# Fitting an antibody to a Fur-family regulator from Filifactor

How does an antibody grip a surface that mixes positive charges, small hydroxyl groups and oily side chains? Charges need partners, polar groups need something in return for the water they shed, and oily patches need a close fit. That is the problem on this Fur-family transcriptional regulator from Filifactor, where the site spans helices and loops.

Target sequence: MSISSLKSYSALLKTKGIKPSFQRVKIMEFLQNNHIHPSVNDIYFALIKEIPSLSKTTVYNTLNLMKECSLVKILNIDETEAHYDINTHPHGHFMCTKCGEICDIDTKLDEGSCNLLDGYIVEHIEFTLFGICPKCRHRCSSN

Starting antibody Fv: VH: EVQLVESGGGLVQPGKSLKLSCEASGFTSNDDGSHWVRQAPGRGLESVAYIDSDGSTIKYADAVKGRFTVSRDNAKNLLFLQMNILKSEDTAMYYCARDEDLLQYWGQGTMVTVSS VL: DIQMTQSPSSLPASLGDRVTINCQASQDISFMLNWYQQKPGKAPKLLIYYTSILADGVPSRFSGSGSGRDSSFTISSLESEDIGSYYCQQSYRLLLTFGPGTKLEIK

Predicted starting complex, target first:
Amino acid sequence: MSISSLKSYSALLKTKGIKPSFQRVKIMEFLQNNHIHPSVNDIYFALIKEIPSLSKTTVYNTLNLMKECSLVKILNIDETEAHYDINTHPHGHFMCTKCGEICDIDTKLDEGSCNLLDGYIVEHIEFTLFGICPKCRHRCSSN
Amino acid sequence: EVQLVESGGGLVQPGKSLKLSCEASGFTSNDDGSHWVRQAPGRGLESVAYIDSDGSTIKYADAVKGRFTVSRDNAKNLLFLQMNILKSEDTAMYYCARDEDLLQYWGQGTMVTVSS
Amino acid sequence: DIQMTQSPSSLPASLGDRVTINCQASQDISFMLNWYQQKPGKAPKLLIYYTSILADGVPSRFSGSGSGRDSSFTISSLESEDIGSYYCQQSYRLLLTFGPGTKLEIK
Repeated sequence: MSISSLKSYSALLKTKGIKPSFQRVKIMEFLQNNHIHPSVNDIYFALIKEIPSLSKTTVYNTLNLMKECSLVKILNIDETEAHYDINTHPHGHFMCTKCGEICDIDTKLDEGSCNLLDGYIVEHIEFTLFGICPKCRHRCSSN
Repeated sequence: EVQLVESGGGLVQPGKSLKLSCEASGFTSNDDGSHWVRQAPGRGLESVAYIDSDGSTIKYADAVKGRFTVSRDNAKNLLFLQMNILKSEDTAMYYCARDEDLLQYWGQGTMVTVSS
Repeated sequence: DIQMTQSPSSLPASLGDRVTINCQASQDISFMLNWYQQKPGKAPKLLIYYTSILADGVPSRFSGSGSGRDSSFTISSLESEDIGSYYCQQSYRLLLTFGPGTKLEIK
């Protein structure tokens, strides 16, 4: 991490009311550089080699602080653990039921095609598709 | 306003025990790593102990390993330092400090004097 | 533990002088180096963190630079309220460790 990056992440956290620390800066850097929708465990195991004092509790609390100020959003599409998305703009997701990988979908769901209820105001749309990714489809079906 | 207040210092004889406390107020979270830092009269700053937000990581200076124990009670916003088998070399002002790797918050200190 | 050294140990200077304090670590700490000011009878105050970032409310006459094992702290024009002791502190690895301090005195 460069000194200029450290300054930028520290300033961003401060403007959002999050007191900077190296652990918090590194979590923010990981999210910005790795668009993989990580869980707490993914972040913890990615950073523990560099930050041996890091705990899963610190990762969880940092992500909650970031969620509360809209730096990340939580994805509750995996029943076993929460995933976090640095992209807070509305979009969809695809989850592979074989390998658990999550990717973004840029396709916008049309409100006009969902005219089931009069008088409702739609503020935003989020959707998740579940299925089998190309990587898992190409594994030998004979296994 | 953020405040840290140490207490429990005093005059003790070598070989005796003393327990220091640090009360935190005005913080939005107890998630940050906390430190005990000491300063002998006329000397520099020396880190003594570290404890992370949930107590899963604890570190001690070599000079106090086996004699001092750091602990925390997050429900009460308290940090403790149990000092056993005190030596004259442990005579110092003891500060609690936060947070994690940037010691922006310090208490006023509590003086510990180990003397016969 | 990472051992820290500072030079000089004592620094007499005149008002308006440019003052520089050097800090060395026993190993590479990148830019993970902080500076503290301690007034007599007071707790330390964080001045600079991560080598060169000024803490809130710290005057711009204070600055820091360096990387790796070597860092420096500079007061561009010494003022009377700058009397005190200055400590570097590495934040690269637990346990955090401090330099032995530099006592700054106004002539």

Every structure and binding outcome here comes from computation, not experiment. Numbering runs sequentially along each chain, and antibody residues are marked VH or VL.

## VL F31→I

Q: Would VL F31→I hurt how this binder sticks to the target?

A: Yes, it's predicted to hurt. In CDR-L1, the phenylalanine lies against target S2, I3 and L6. The variant cannot be placed reliably, so its contacts are unknown, but a smaller, branched side chain may cover this patch less well.

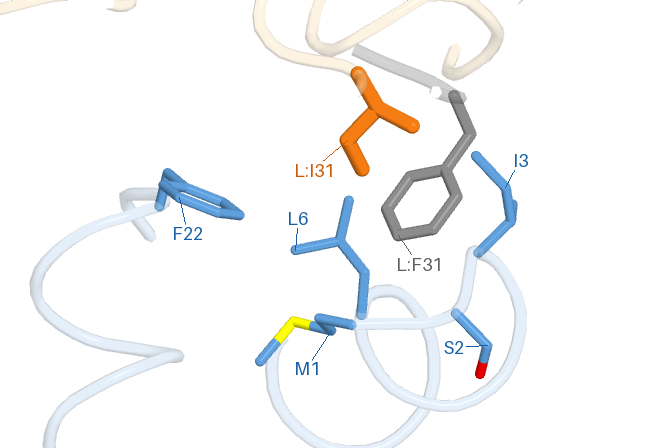
VL F31→I near target S2, I3 and L6, with the old side chain gray, the new one orange and target residues blue. The close-ups each come from a single predicted structure, whose polar contacts are dashed; some don't hold up in repeat predictions, and the text doesn't count them.

## VL Y50→N/S52→D

Q: Does VL Y50→N/S52→D reduce binding to the target?

A: Yes, predicted binding falls. In CDR-L2, VL Y50 touches target L6 and F22 and hydrogen-bonds to the latter's backbone, while VL S52 hydrogen-bonds to target K7. No dependable pose emerges, and we cannot divide the blame between the swaps.

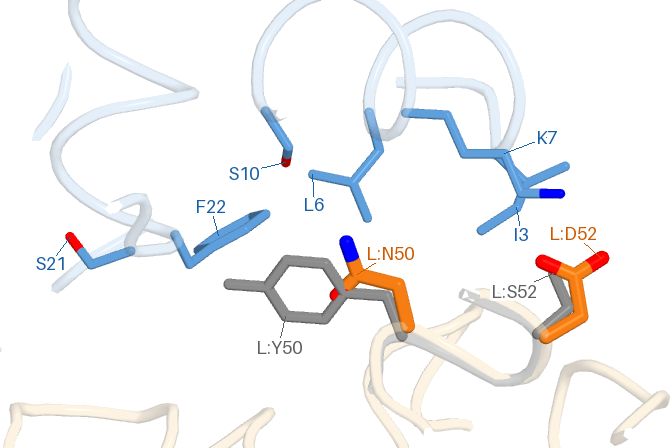
VL Y50→N/S52→D, overlaid on the earlier pose, near target L6, K7 and F22.

## VL Y49→F

Q: Does the VL Y49→F variant represent an improvement in binding?

A: No, it is a predicted regression. This framework tyrosine only grazes target K14, and the swap removes just its hydroxyl. The variant's placement is uncertain, and so faint a contact does not explain the loss.

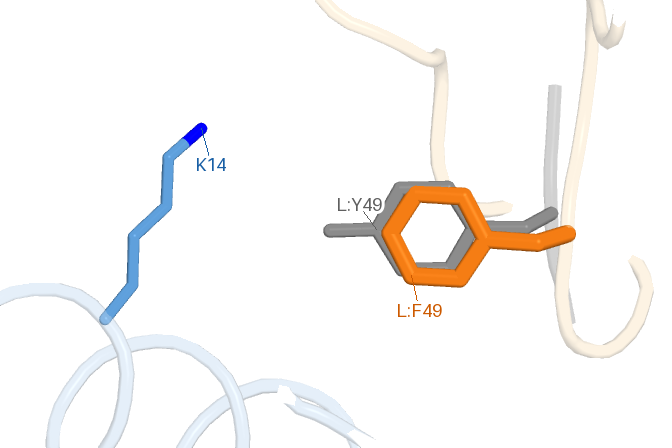
VL Y49→F beside target K14.

## VH D32→N/D101→N

Q: Does VH D32→N/D101→N impair binding?

A: Yes, binding is expected to suffer. VH D32 in CDR-H1 forms a salt bridge with target R24. VH D101 in CDR-H3 rests against target F22 and hydrogen-bonds to its backbone. The variant has no trustworthy pose, but removing two negative charges plausibly costs attraction to this basic surface.

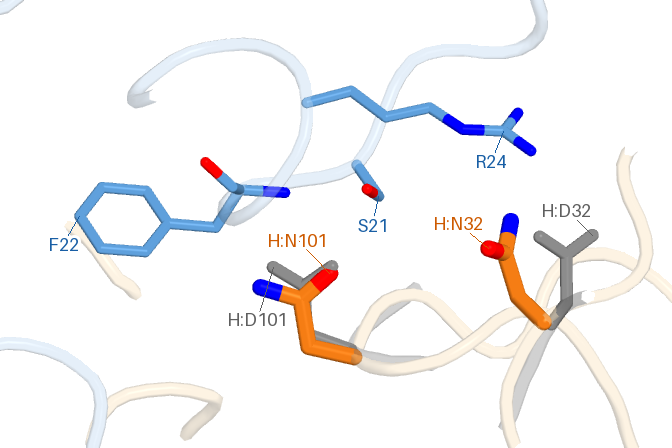
VH D32→N/D101→N, overlaid on the earlier pose, near target S21, F22 and R24.

## VL Y50→E

Q: Would VL Y50→E hurt the binder's hold?

A: Yes, the prediction is a weaker hold, with no clear pose. Glutamate can accept hydrogen bonds, but it offers a charge where tyrosine lays a ring against target L6 and F22. That is probably a poor trade beside oily residues.

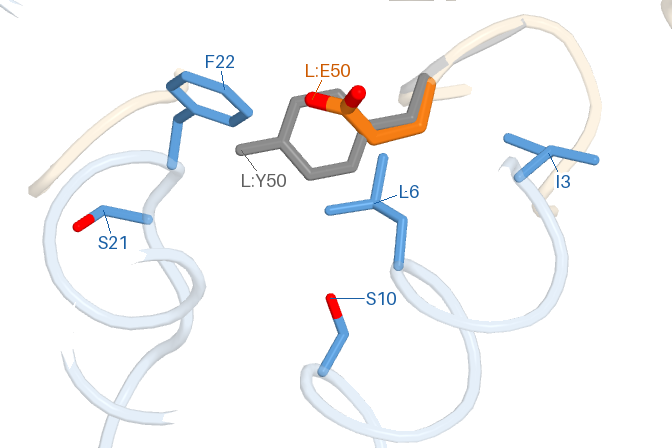
VL Y50→E, overlaid on the earlier pose, near target L6 and F22.

## VH D101→N

Q: Does VH D101→N alone reduce binding?

A: Yes, it reduces modelled binding, even with VH D32 retained. The new contacts are unresolved. Asparagine has nearly the shape of aspartate, which suggests that the charge matters, perhaps as a stronger acceptor for the backbone of target F22.

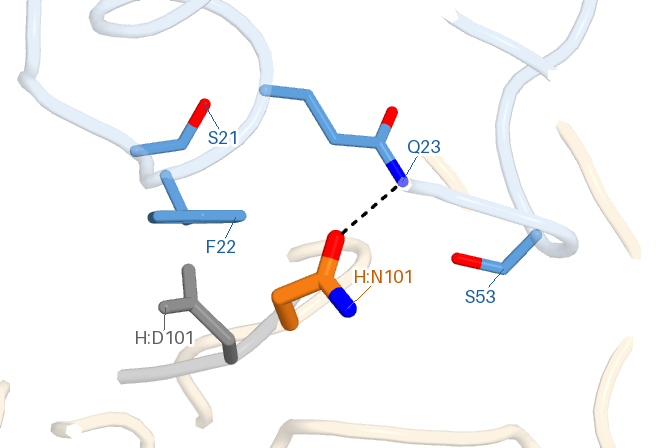
VH D101→N near target S21, F22 and Q23.

## VL Y50→V

Q: Is VL Y50→V an improvement?

A: No, it is a computed step backward, again without a reliable pose. Valine is oily but short, and its side chain cannot hydrogen-bond. Like asparagine and glutamate, it probably cannot do both of tyrosine's jobs: covering target L6 and F22 while reaching the backbone.

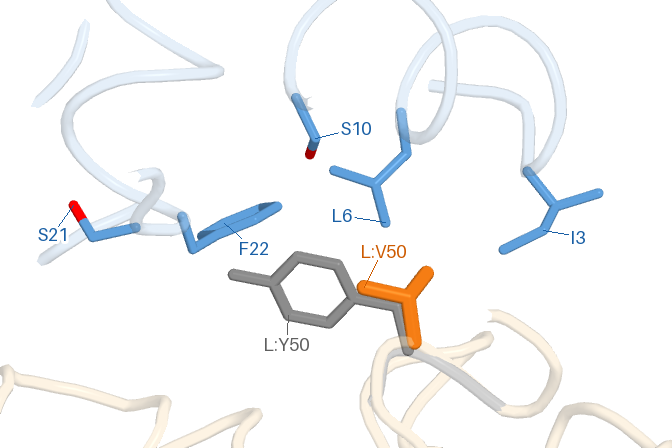
VL Y50→V, overlaid on the earlier pose, near target L6 and F22.

## VH T57→Y

Q: Does VH T57→Y impair binding?

A: No, it improves predicted binding. In CDR-H2, threonine touches only target S53, whereas tyrosine also reaches target P52. Aromatic rings sit well against proline, which may explain the gain. Nearby, VH S53 picks up a hydrogen bond to target S55. The swap carries forward as the best design so far.

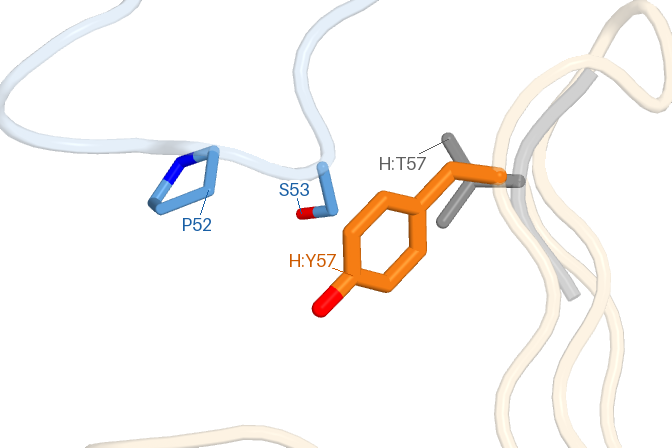
VH T57→Y beside target P52 and S53.

## VH S29→M/D54→L

Q: Would VH S29→M/D54→L hurt how the binder sticks?

A: Yes, it's predicted to hurt badly. VH S29 in CDR-H1 just brushes target N61 and L65, while VH D54 in CDR-H2 contacts and hydrogen-bonds to target T57. Larger, oily replacements may crowd these spots, but without a credible pose or separate swaps, the cause stays open.

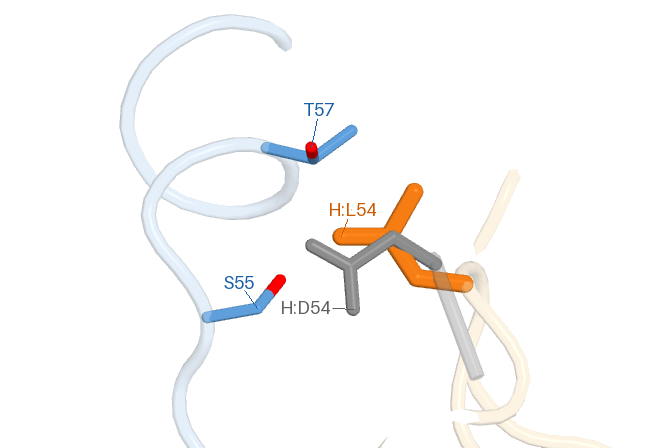
VH D54→L near target S55 and T57.

## VH Y57→H/VL F31→I

Q: Does VH Y57→H/VL F31→I reduce binding?

A: Yes, predicted binding drops sharply, and the variant cannot be positioned with confidence. In the best design so far, VH Y57 covers target P52 and S53, and VL F31 meets target I3. The isoleucine has already fared poorly alone. The smaller, more polar histidine may add to the cost, though it is not tested separately.

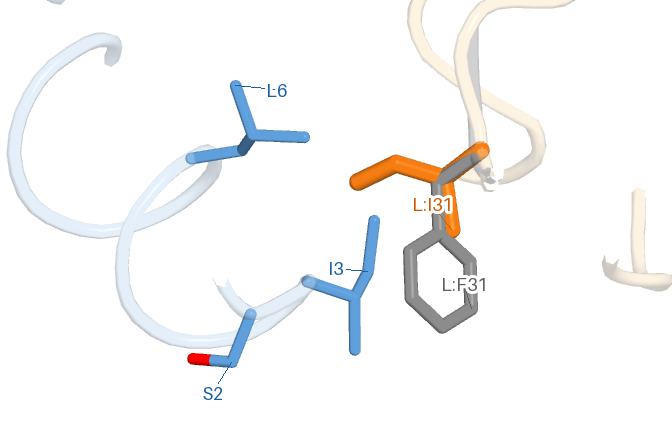
VL F31→I, overlaid on the earlier pose, near target S2, I3 and L6.

## VH D52→N

Q: Does the VH D52→N variant represent an improvement in binding?

A: Yes, a predicted improvement. This CDR-H2 aspartate hardly reaches target S53 and S55, but asparagine hydrogen-bonds to the backbone of target S53. Its amide can donate a hydrogen bond, which a carboxylate cannot, and that may be the advantage. Although VH D54 loses its hydrogen bond to target T57, this becomes the best design so far.

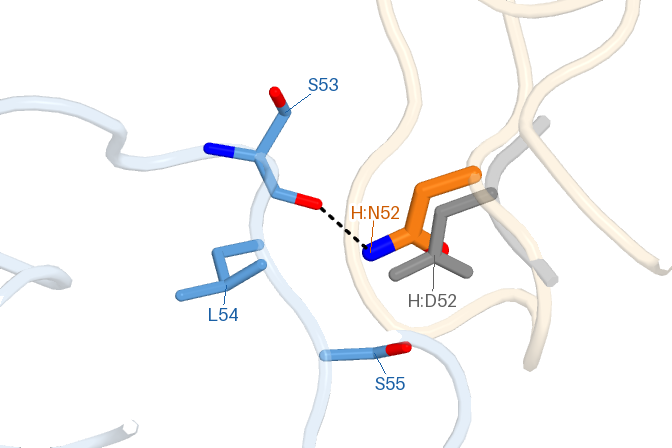
VH D52→N near target S53, L54 and S55.

## VH S29→T

Q: Does VH S29→T impair binding?

A: No, modelled binding stays about the same. Threonine's extra methyl group turns a glancing touch into packing against target L65, while VH L102 loses contact with target P20. The two effects may cancel, and the swap is not kept.

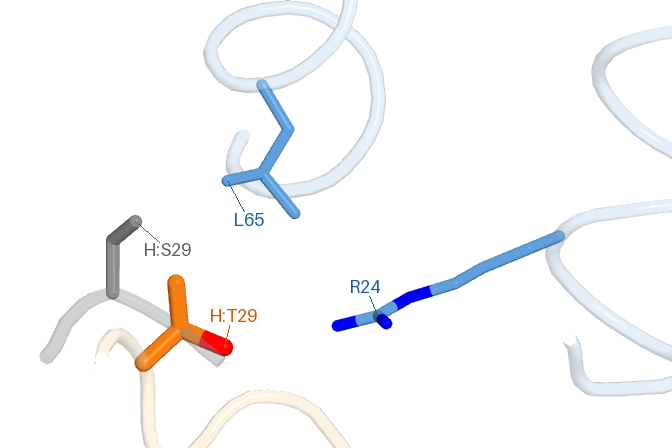
VH S29→T near target R24 and L65.

## VH D101→Y

Q: Would VH D101→Y hurt the binder's hold?

A: Yes, it's expected to hurt. Tyrosine still lies against target F22, but hydrogen-bonds to target S53 instead of the F22 backbone. VL Y50 loses its bond to that backbone too, and VH L102 leaves target P20. The salt bridge to target R24 passes from VH D32 to VH D31, and VH N52 adds packing against target S53. As with asparagine, the new side chain seems a poor substitute for a compact, charged acceptor.

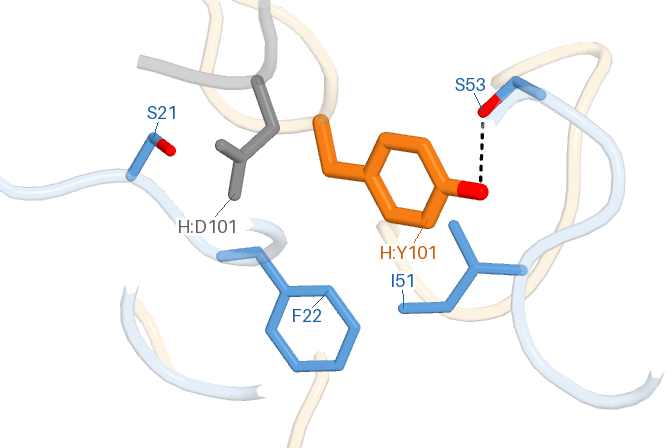
VH D101→Y near target S21, F22 and S53.

## VH S53→L/VL M32→F

Q: Does VH S53→L/VL M32→F reduce binding?

A: No, it increases predicted binding, and both swaps are kept. In CDR-H2, VH position 53 trades hydrogen bonds to target S55 and T58 for leucine packing against target T57. In CDR-L1, methionine touches only target F22, while phenylalanine spans L6 as well.

Elsewhere, VH D32 gains a hydrogen bond to target T58, the VH D99 backbone gains one to target K19, and VH E100 settles against target S21. Fuller nonpolar packing is a plausible reason for the gain, but neither swap can claim it alone.

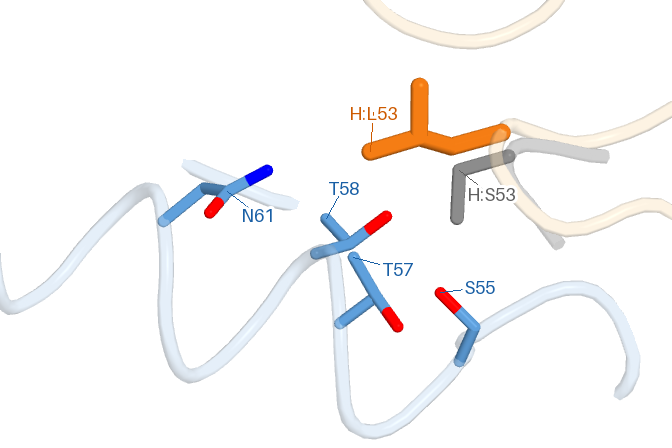
VH S53→L near target S55, T57 and T58.

## The resulting design

The best design overall carries VH D52→N/S53→L/T57→Y and VL M32→F. Its predicted binding is far better than the starting design's, and confidence in its modelled interface is moderate.

Final sequence: VH: EVQLVESGGGLVQPGKSLKLSCEASGFTSNDDGSHWVRQAPGRGLESVAYINLDGSYIKYADAVKGRFTVSRDNAKNLLFLQMNILKSEDTAMYYCARDEDLLQYWGQGTMVTVSS VL: DIQMTQSPSSLPASLGDRVTINCQASQDISFFLNWYQQKPGKAPKLLIYYTSILADGVPSRFSGSGSGRDSSFTISSLESEDIGSYYCQQSYRLLLTFGPGTKLEIK

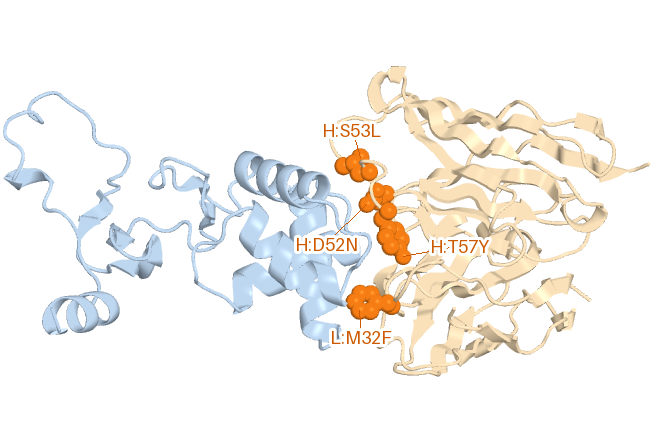
The whole final complex, with the target pale blue, the binder pale orange and side chains that differ from the start as orange spheres.

## What does this target want from a binder?

The predictions favor aromatic rings over the oily patch of target I3, L6 and F22: phenylalanine at VL 31, tyrosine at VL 50 and, on the evidence of a paired swap, phenylalanine at VL 32. They also favor hydrogen bonds to the target F22 backbone from VL Y50 and VH D101.

At the target's P52–S53 loop, they favor tyrosine at VH 57 and an amide at VH 52, with VH L53 against target T57 as the other half of the paired swap. CDR-H3 contacts along target K19 to Q23 and the salt bridge from VL D56 to target K14 also support the modelled interface, though apart from VH D101 those positions go untested.

The predictions argue against giving up the rings at VL 31 or 50, removing the VL Y49 hydroxyl, replacing VH D101 with asparagine or tyrosine, or making VH 29 and 54 bulky and oily together.